A tryptophan in a loop is the most distinctive residue of this site on the PiggyBac transposable element-derived protein 4 C-terminal zinc-ribbon domain-containing protein from Ixodidae, the hard ticks. The binder is an antibody Fv. All structures and binding effects described here are inferred by computation, not measured.

Target: AARIQRPCSNSRYDGVDHWPEARDQAVPSRCKYEGCRGRSRIFCKKCRVPLCLTKDRNCFYRFHV

Starting design: VH: EVQLVQSGAEVKKPGSSVKVSCKASGGDFLFTIDSWVRQAPGQGLEWMGVILQILGLKNYAQKFQGRVTITADESTSTAYMELSSLRSEDTAVYYCARKDILLSKDDSWGQGTLVTVSS VL: NFMLTQPHSVSESPGKTVTISCTRSSGSIGKYYVQWYQQRPGSAPTTVIYEDNKRPSGVPDRFSGSIDSSSNSASLTISGLKTEDEADYYCQSEDGSSNSEVFGGGTKLTVL

Predicted structure:
């Protein structure tokens, strides 16, 4: 049988279906955008990582471009 | 508490368009998900689409793709849903619903706007 | 695409417990949050359960929500049933991560 090859799984940058969701957490999670020292309760539902989302710190947007 | 007030009832002819507004009395409009849902007489709830301004995101139900446009005006805290090429089966009560994406919290619903499409 | 299937109607006596099911046709019910809405005649829907099992402020604790992965369904349970609970009830969930929403067909609850 042919071996199943997985395609490149880098959906982070595909521009499709990256919607935010607040999580009910006592302590906010460390933001996963490179170089950010912030914490957030906002997760990308598709990537399942926490990302800052404020007017001044839109790591959510930057993470995906 | 955020209150959502929708525009008044409308009577429209087939082939025309309708634009329903949904204004919030408070809250930070940039960080809200604004959904539009309709309900034909005697029928259930049917999702139409959604907008999230802070990220420039929109999504429409496939049934309405090409006929529905959802927009928002941050300066007035008002979302709009425009449905074009109206037919009699578009007669329904149109609701907006709004959820703050920064909180684990329930949504709020507008009072509904009856749109009647008749010849 | 998926469907959420609810019974068309349920009835029960005051003081008793009723459970309304919401079965997802494809994909896992437990992967995305389920909301439940109450709609009284002539009124807009209001939320009675969000995020599977949470109650908004002002919703009495006799309303509860649950998820059953084995039957791929969500349930709304109303204990201590009161005549004011007579309404239509809708479940709602999502199709993937896109915020595409799907509503169940609705259940008319009659309190006899």
């Amino acid at each position: 049988a042919a071996r199943i090859q997985r395609p490149c799984s880098n959906s982070r940058y595909d521009g499709v279906d990256h919607w935010p969701e607040a999580r009910d957490q006592a302590v906010p999670s460390r933001c996963k955008y490179e170089g950010c020292r912030g914490r957030s309760r906002i997760f990308c539902k598709k990537c399942r990582v926490p990302l800052c989302l404020t007017k001044d710190r839109n790591c959510f947007y930057r993470f995906h471009v | 508490e955020v209150q959502l007030v929708q525009s008044g009832a409308e009577v429209k002819k087939p082939g025309s368009s309708v634009k329903v507004s949904c204004k919030a009395s408070g809250g930070d409009f940039l960080f809200t998900i604004d959904s539009w849902v309709r309900q034909a007489p005697g029928q259930g709830l049917e999702w139409m689409g959604v907008i999230l301004q802070i990220l420039g995101l929109k999504n429409y139900a496939q049934k309405f793709q090409g006929r529905v446009t959802i927009t928002a005006d941050e300066s007035t805290s008002t979302a709009y849903m425009e449905l074009s090429s109206l037919r009699s089966e578009d007669t329904a009560v149109y609701y907006c619903a709004r959820k703050d994406i920064l909180l684990s919290k329930d949504d709020s619903w507008g009072q509904g706007t009856l749109v009647t499409v008749s010849s | 695409n998926f469907m959420l299937t609810q019974p068309h109607s349920v009835s029960e006596s005051p003081g008793k417990t009723v459970t309304i099911s919401c079965t997802r046709s494809s994909g896992s019910i437990g992967k995305y949050y389920v909301q439940w809405y109450q709609q009284r005649p002539g009124s807009a829907p209001t939320t009675v359960i969000y995020e599977d099992n949470k109650r908004p402020s002002g919703v009495p604790d006799r309303f509860s929500g649950s998820i059953d992965s084995s039957s791929n369904s969500a349930s709304l349970t109303i204990s201590g049933l009161k005549t004011e609970d007579e309404a239509d009830y809708y479940c709602q969930s999502e199709d993937g991560s896109s915020n595409s929403e799907v509503f169940g067909g609705g259940t008319k609850l009659t309190v006899l």

Numbering is sequential along each chain. Binder residues are marked heavy or light, and unmarked ones belong to the target. Each variant is made from and compared with the template, the best design so far.

What do heavy K58A and heavy I101L do together? Heavy K58 in CDR-H2 grazes W19, while heavy I101 in CDR-H3 rests on P20 and L53.

Result: Predicted affinity falls. The leucine keeps P20 but loses L53. Light Y33 also leaves E21, and light K54 loses its salt bridge to D24. These losses may explain the fall, though either substitution could be responsible.

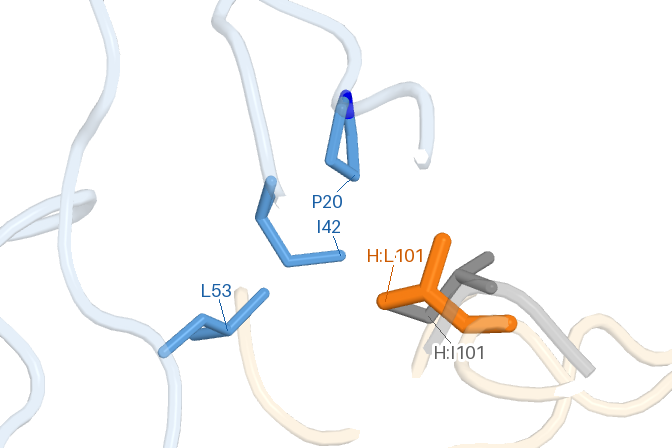
Heavy I101L with P20, I42 and L53; the old side chain is gray, the new one orange and target residues blue. Each close-up shows one of several predicted models, with close polar atoms joined by dashes; the description keeps to bonds found in a majority of the models.

Light S100 in CDR-L3 has no steady contact with the target. What follows from light S100K?

Result: The modelled interaction gets stronger, and this variant becomes the template. The lysine makes no steady contact either, but heavy N59 now hydrogen-bonds to D17 and lies against W19, and heavy E74 forms a salt bridge with K55. The benefit appears indirect.

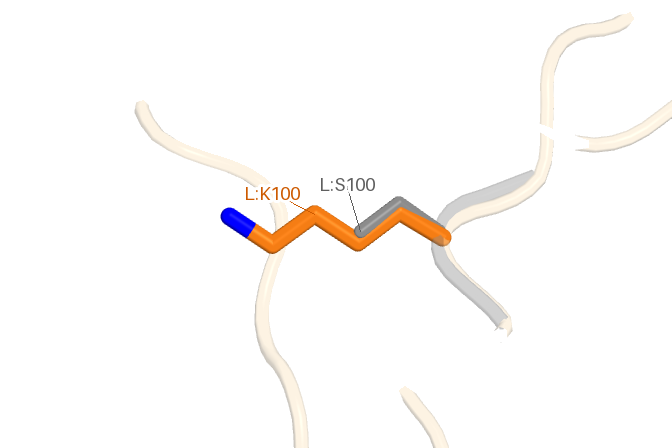
Light S100K, with no target residue close enough to draw.

In CDR-L3, light S97 touches K45 and K46, while light N99 meets W19 and hydrogen-bonds to K45. How do light S97N and light N99G fare?

Result: Predicted affinity is lower. The new asparagine touches D17 and K45, while the glycine only brushes W19 and loses the bond to K45. Heavy N59 loses both contacts, and heavy S104 its bond to the D24 backbone. The missing hydrogen bonds probably contribute.

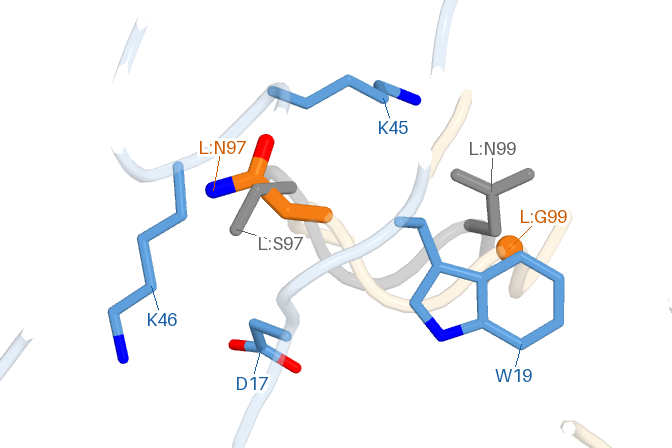
Light S97N and light N99G with D17, W19, K45 and K46.

What happens with heavy I33F, in CDR-H1, where the isoleucine has no lasting target contact?

Result: Predicted affinity rises, and the substitution is carried forward. The phenylalanine reaches W19 and P20. Its ring suits these two cyclic side chains, which apparently outweighs heavy L52 parting from W19 and heavy S104 from D24.

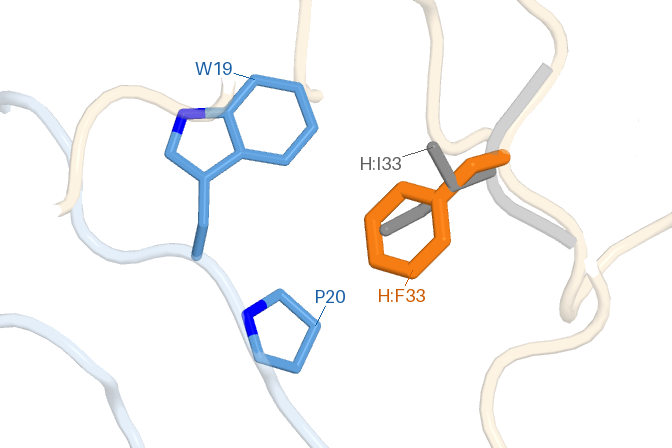
Heavy I33F with W19 and P20.

Heavy L55 in CDR-H2 sits among P20, L53, F60 and Y61, and heavy L102 in CDR-H3 touches I42. What comes of heavy L55I with heavy L102D?

Result: The modelled interaction gets much weaker. The isoleucine keeps only P20 and F60, the aspartate has no steady partner, and heavy F33 loses P20, although heavy I54 gains a backbone hydrogen bond to N58. Altered branching and a charge near nonpolar I42 could both be costly.

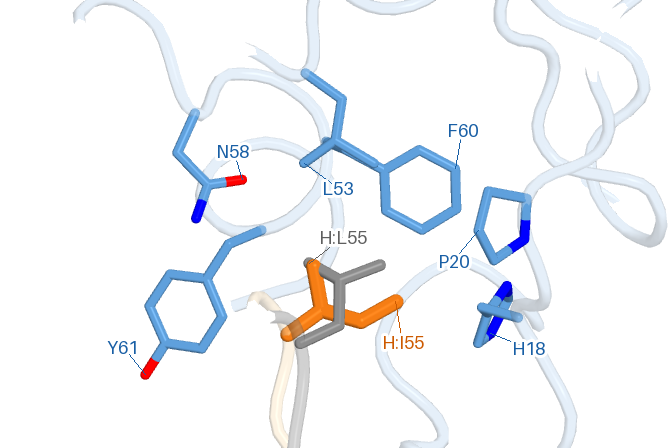
Heavy L55I with H18, P20, L53, N58, F60 and Y61.

What if that same leucine, with its four partners, is replaced alone through heavy L55F?

Result: Predicted affinity falls sharply. The ring touches L53, N58, F60 and Y61 but not P20, and heavy I54 loses L53. This patch seems to need leucine's shape as well as its hydrophobicity.

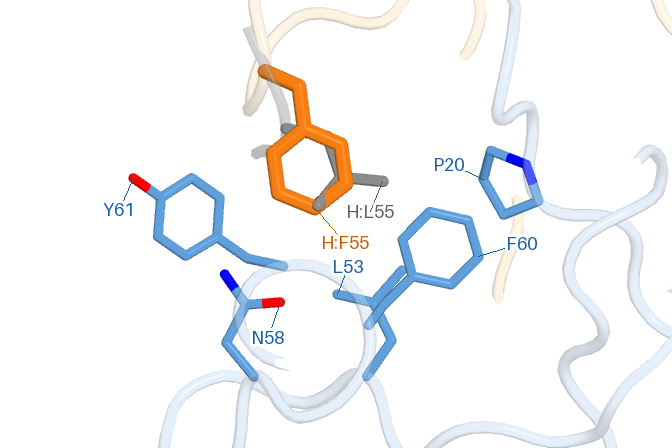
Heavy L55F with P20, L53, N58, F60 and Y61.

Heavy N59 in CDR-H2 hydrogen-bonds to D17 and leans on W19. What does heavy N59W do?

Result: Predicted affinity is far lower. No reliable bound arrangement emerges, so the new contacts are unknown. Tryptophan may be too bulky to replace a small polar side chain here.

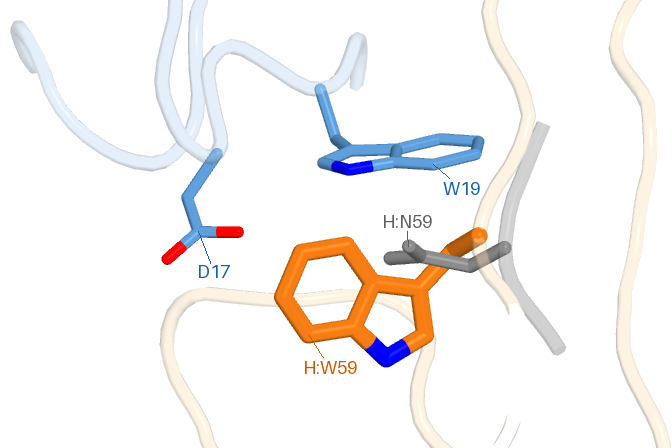
Heavy N59W with D17 and W19.

How does the design respond to heavy L102I with light S97P? The leucine contacts I42, and the serine K45 and K46.

Result: Predicted affinity is about the same, so the template stays. The isoleucine only skims A22 and I42, and the proline D17 and W19. The original packing at these positions may contribute little.

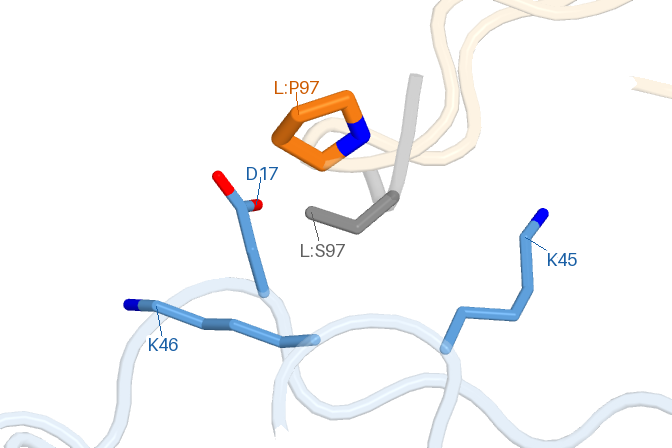
Light S97P with D17, K45 and K46.

What is the effect of light N99F, where the asparagine touches W19 and hydrogen-bonds to K45?

Result: The modelled interaction gets far weaker. Phenylalanine still meets W19 but has no oxygen to accept a hydrogen bond from K45, which suggests that this polar link matters.

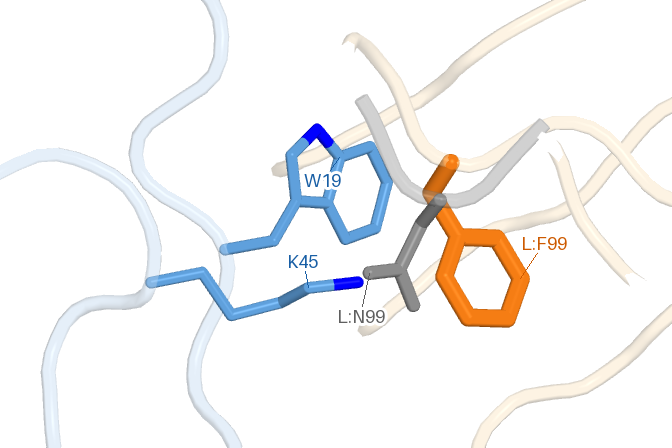
Light N99F with W19 and K45.

Heavy L57 in CDR-H2 lies against W19, and heavy I101 now touches P20 and I42. What follows from heavy L57M with heavy I101L?

Result: Predicted affinity holds roughly steady, and neither is kept. Both retain their partners, the methionine adding H18 and the leucine E21. Extra contacts evidently need not bring a net gain.

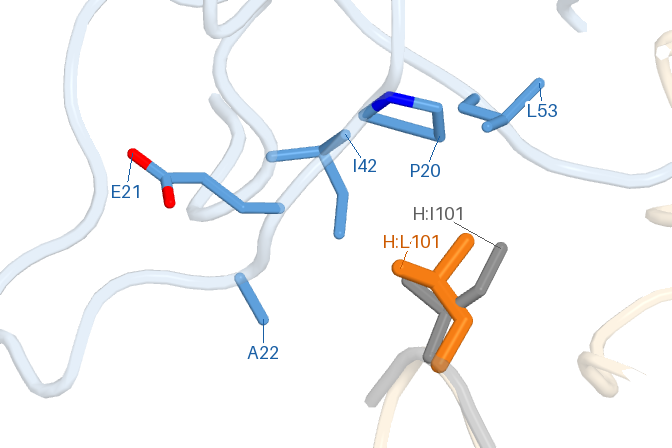
Heavy I101L with P20, E21, A22, I42 and L53.

What about heavy V50L with heavy N59M? Both original CDR-H2 residues touch W19, and the asparagine also hydrogen-bonds to D17.

Result: Predicted affinity falls steeply, and the binder cannot be placed with confidence. Methionine cannot reproduce the bond to D17, and the larger leucine might crowd W19, but their effects cannot be separated.

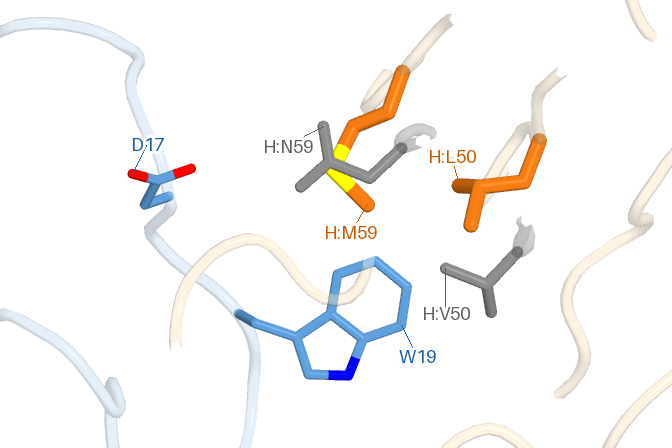
Heavy V50L and heavy N59M with D17 and W19.

Heavy I54 in CDR-H2 rests on L53. How does heavy I54M fare?

Result: The modelled interaction gets weaker. Methionine makes only glancing contact with L53, T54 and N58, so its flexible chain probably fits less snugly than the branched isoleucine.

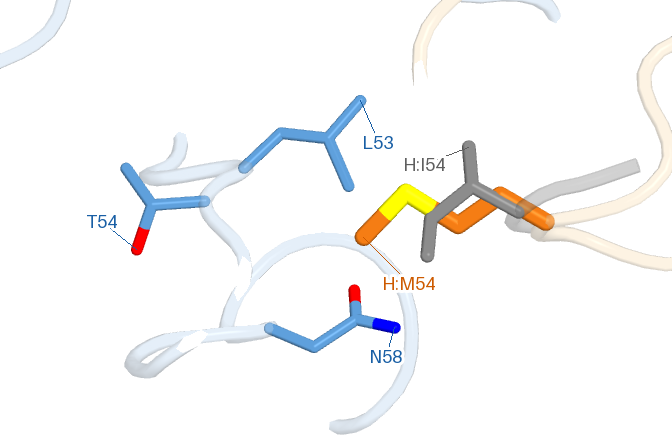
Heavy I54M with L53, T54 and N58.

What do light S97T and light N99L do together? The serine touches K45 and K46, while the asparagine contacts W19 and bonds to K45.

Result: Predicted affinity is much lower. Threonine keeps only K45, and leucine only W19. As with glycine and phenylalanine at light position 99, the lost hydrogen bond is a likely cause.

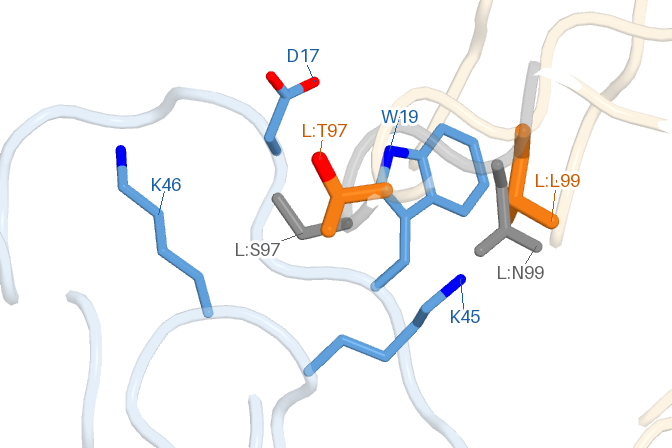
Light S97T and light N99L with D17, W19, K45 and K46.

Heavy I101 contacts P20 and I42, whereas light D52 in CDR-L2 has no steady target partner. What happens when heavy I101L accompanies light D52N?

Result: Predicted affinity is higher, and both enter the template. The leucine adds E21, the asparagine makes no steady contact, and heavy F33 loses P20. Since the same leucine contacts bring no gain alongside heavy L57M, they do not explain this result. Removing a negative charge may help, but light D52N is not tested alone.

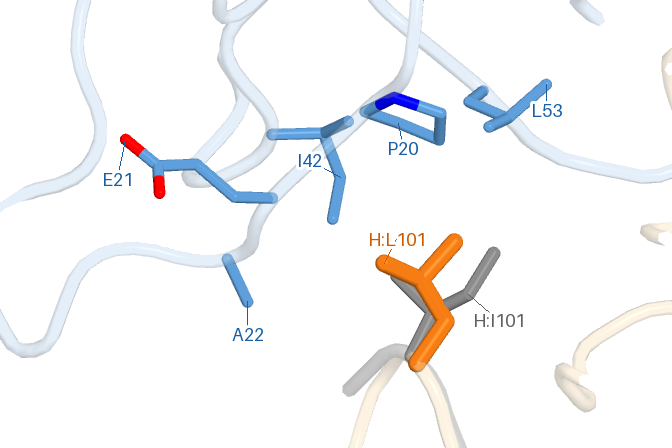
Heavy I101L with P20, E21, A22, I42 and L53.

Heavy K58 only grazes W19. What does heavy K58T do?

Result: The modelled interaction is essentially unchanged, and the template stays. Threonine grazes W19 too, suggesting that the lysine's length and charge matter little.

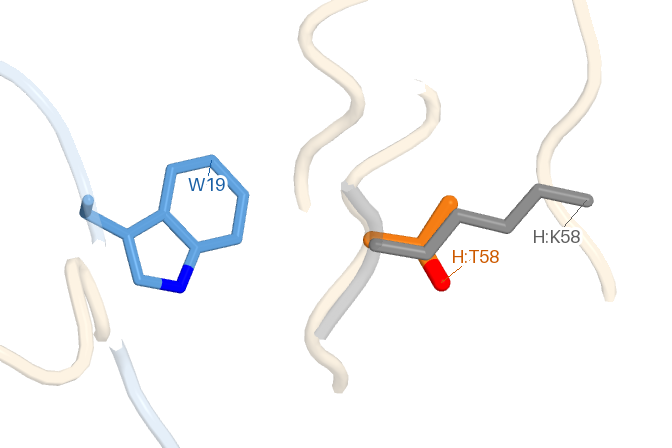
Heavy K58T with W19.

How does light S97T fare alone? In this template, the serine touches K45 and K46 and hydrogen-bonds to the D17 backbone.

Result: Predicted affinity stays about level, and the serine is retained. Threonine keeps both lysine contacts without the hydrogen bond. This tolerance points to light N99L as the likelier cause of the earlier fall, though the template differs.

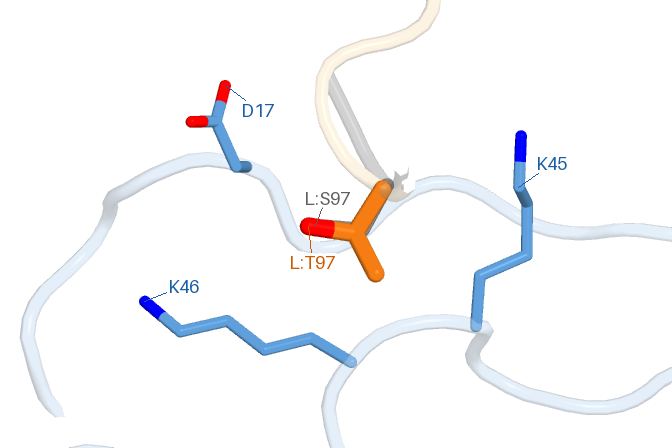
Light S97T with D17, K45 and K46.

Light S98 in CDR-L3 touches D17 and makes a backbone hydrogen bond to W19. What comes of light S98L?

Result: Predicted affinity falls. Leucine keeps D17, but the bond to W19 disappears, perhaps because the larger side chain shifts the loop's backbone.

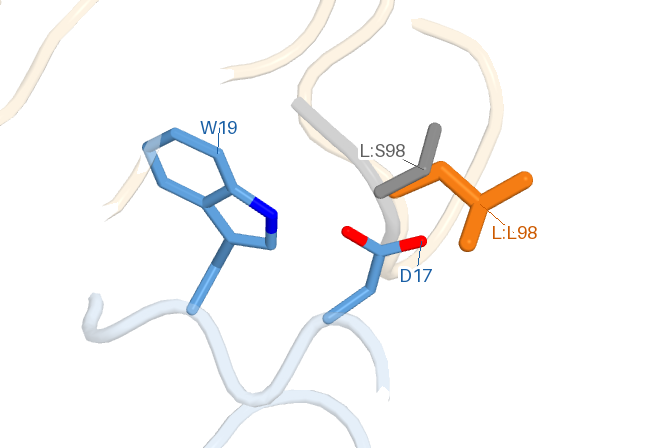
Light S98L with D17 and W19.

The best design carries heavy I33F, heavy I101L, light D52N and light S100K. Its predicted affinity is far higher than the starting design's, and its interface is modelled with confidence.

Final design: VH: EVQLVQSGAEVKKPGSSVKVSCKASGGDFLFTFDSWVRQAPGQGLEWMGVILQILGLKNYAQKFQGRVTITADESTSTAYMELSSLRSEDTAVYYCARKDLLLSKDDSWGQGTLVTVSS VL: NFMLTQPHSVSESPGKTVTISCTRSSGSIGKYYVQWYQQRPGSAPTTVIYENNKRPSGVPDRFSGSIDSSSNSASLTISGLKTEDEADYYCQSEDGSSNKEVFGGGTKLTVL

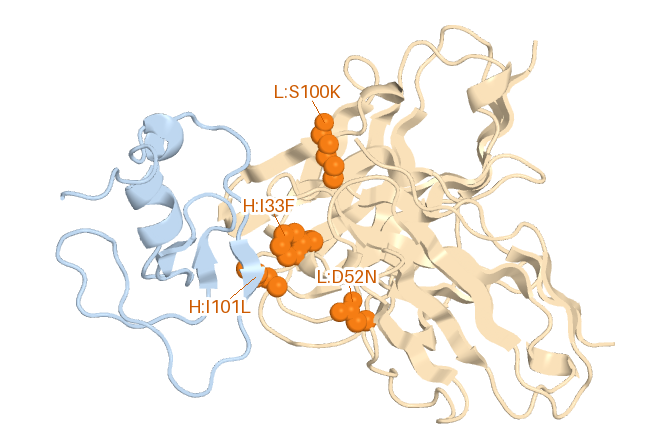
The final complex, with the target pale blue, the binder pale orange and side chains that differ from the start as orange spheres.

The predictions favor a closely fitted nonpolar surface supported by specific polar links. Around W19 and P20, they favor an aromatic ring at heavy position 33, alongside aliphatic heavy V50, heavy L52 and heavy L57. The patch of P20, L53, F60 and Y61 prefers leucine at heavy position 55, with isoleucine at heavy position 54 against L53. Heavy L30 and heavy F31 together cover L53 to K55, and heavy L101 and heavy L102 meet I42.

For the polar links, the predictions favor asparagine at heavy position 59 for D17 and at light position 99 for K45, which also pairs with light E94. A small serine at light position 98 suits the backbone bond to W19. Heavy position 58 and light position 97 tolerate threonine. The changes to avoid are reshaping heavy L55 or heavy I54, putting hydrophobic bulk in place of those asparagines or light S98, and possibly placing a charge against I42.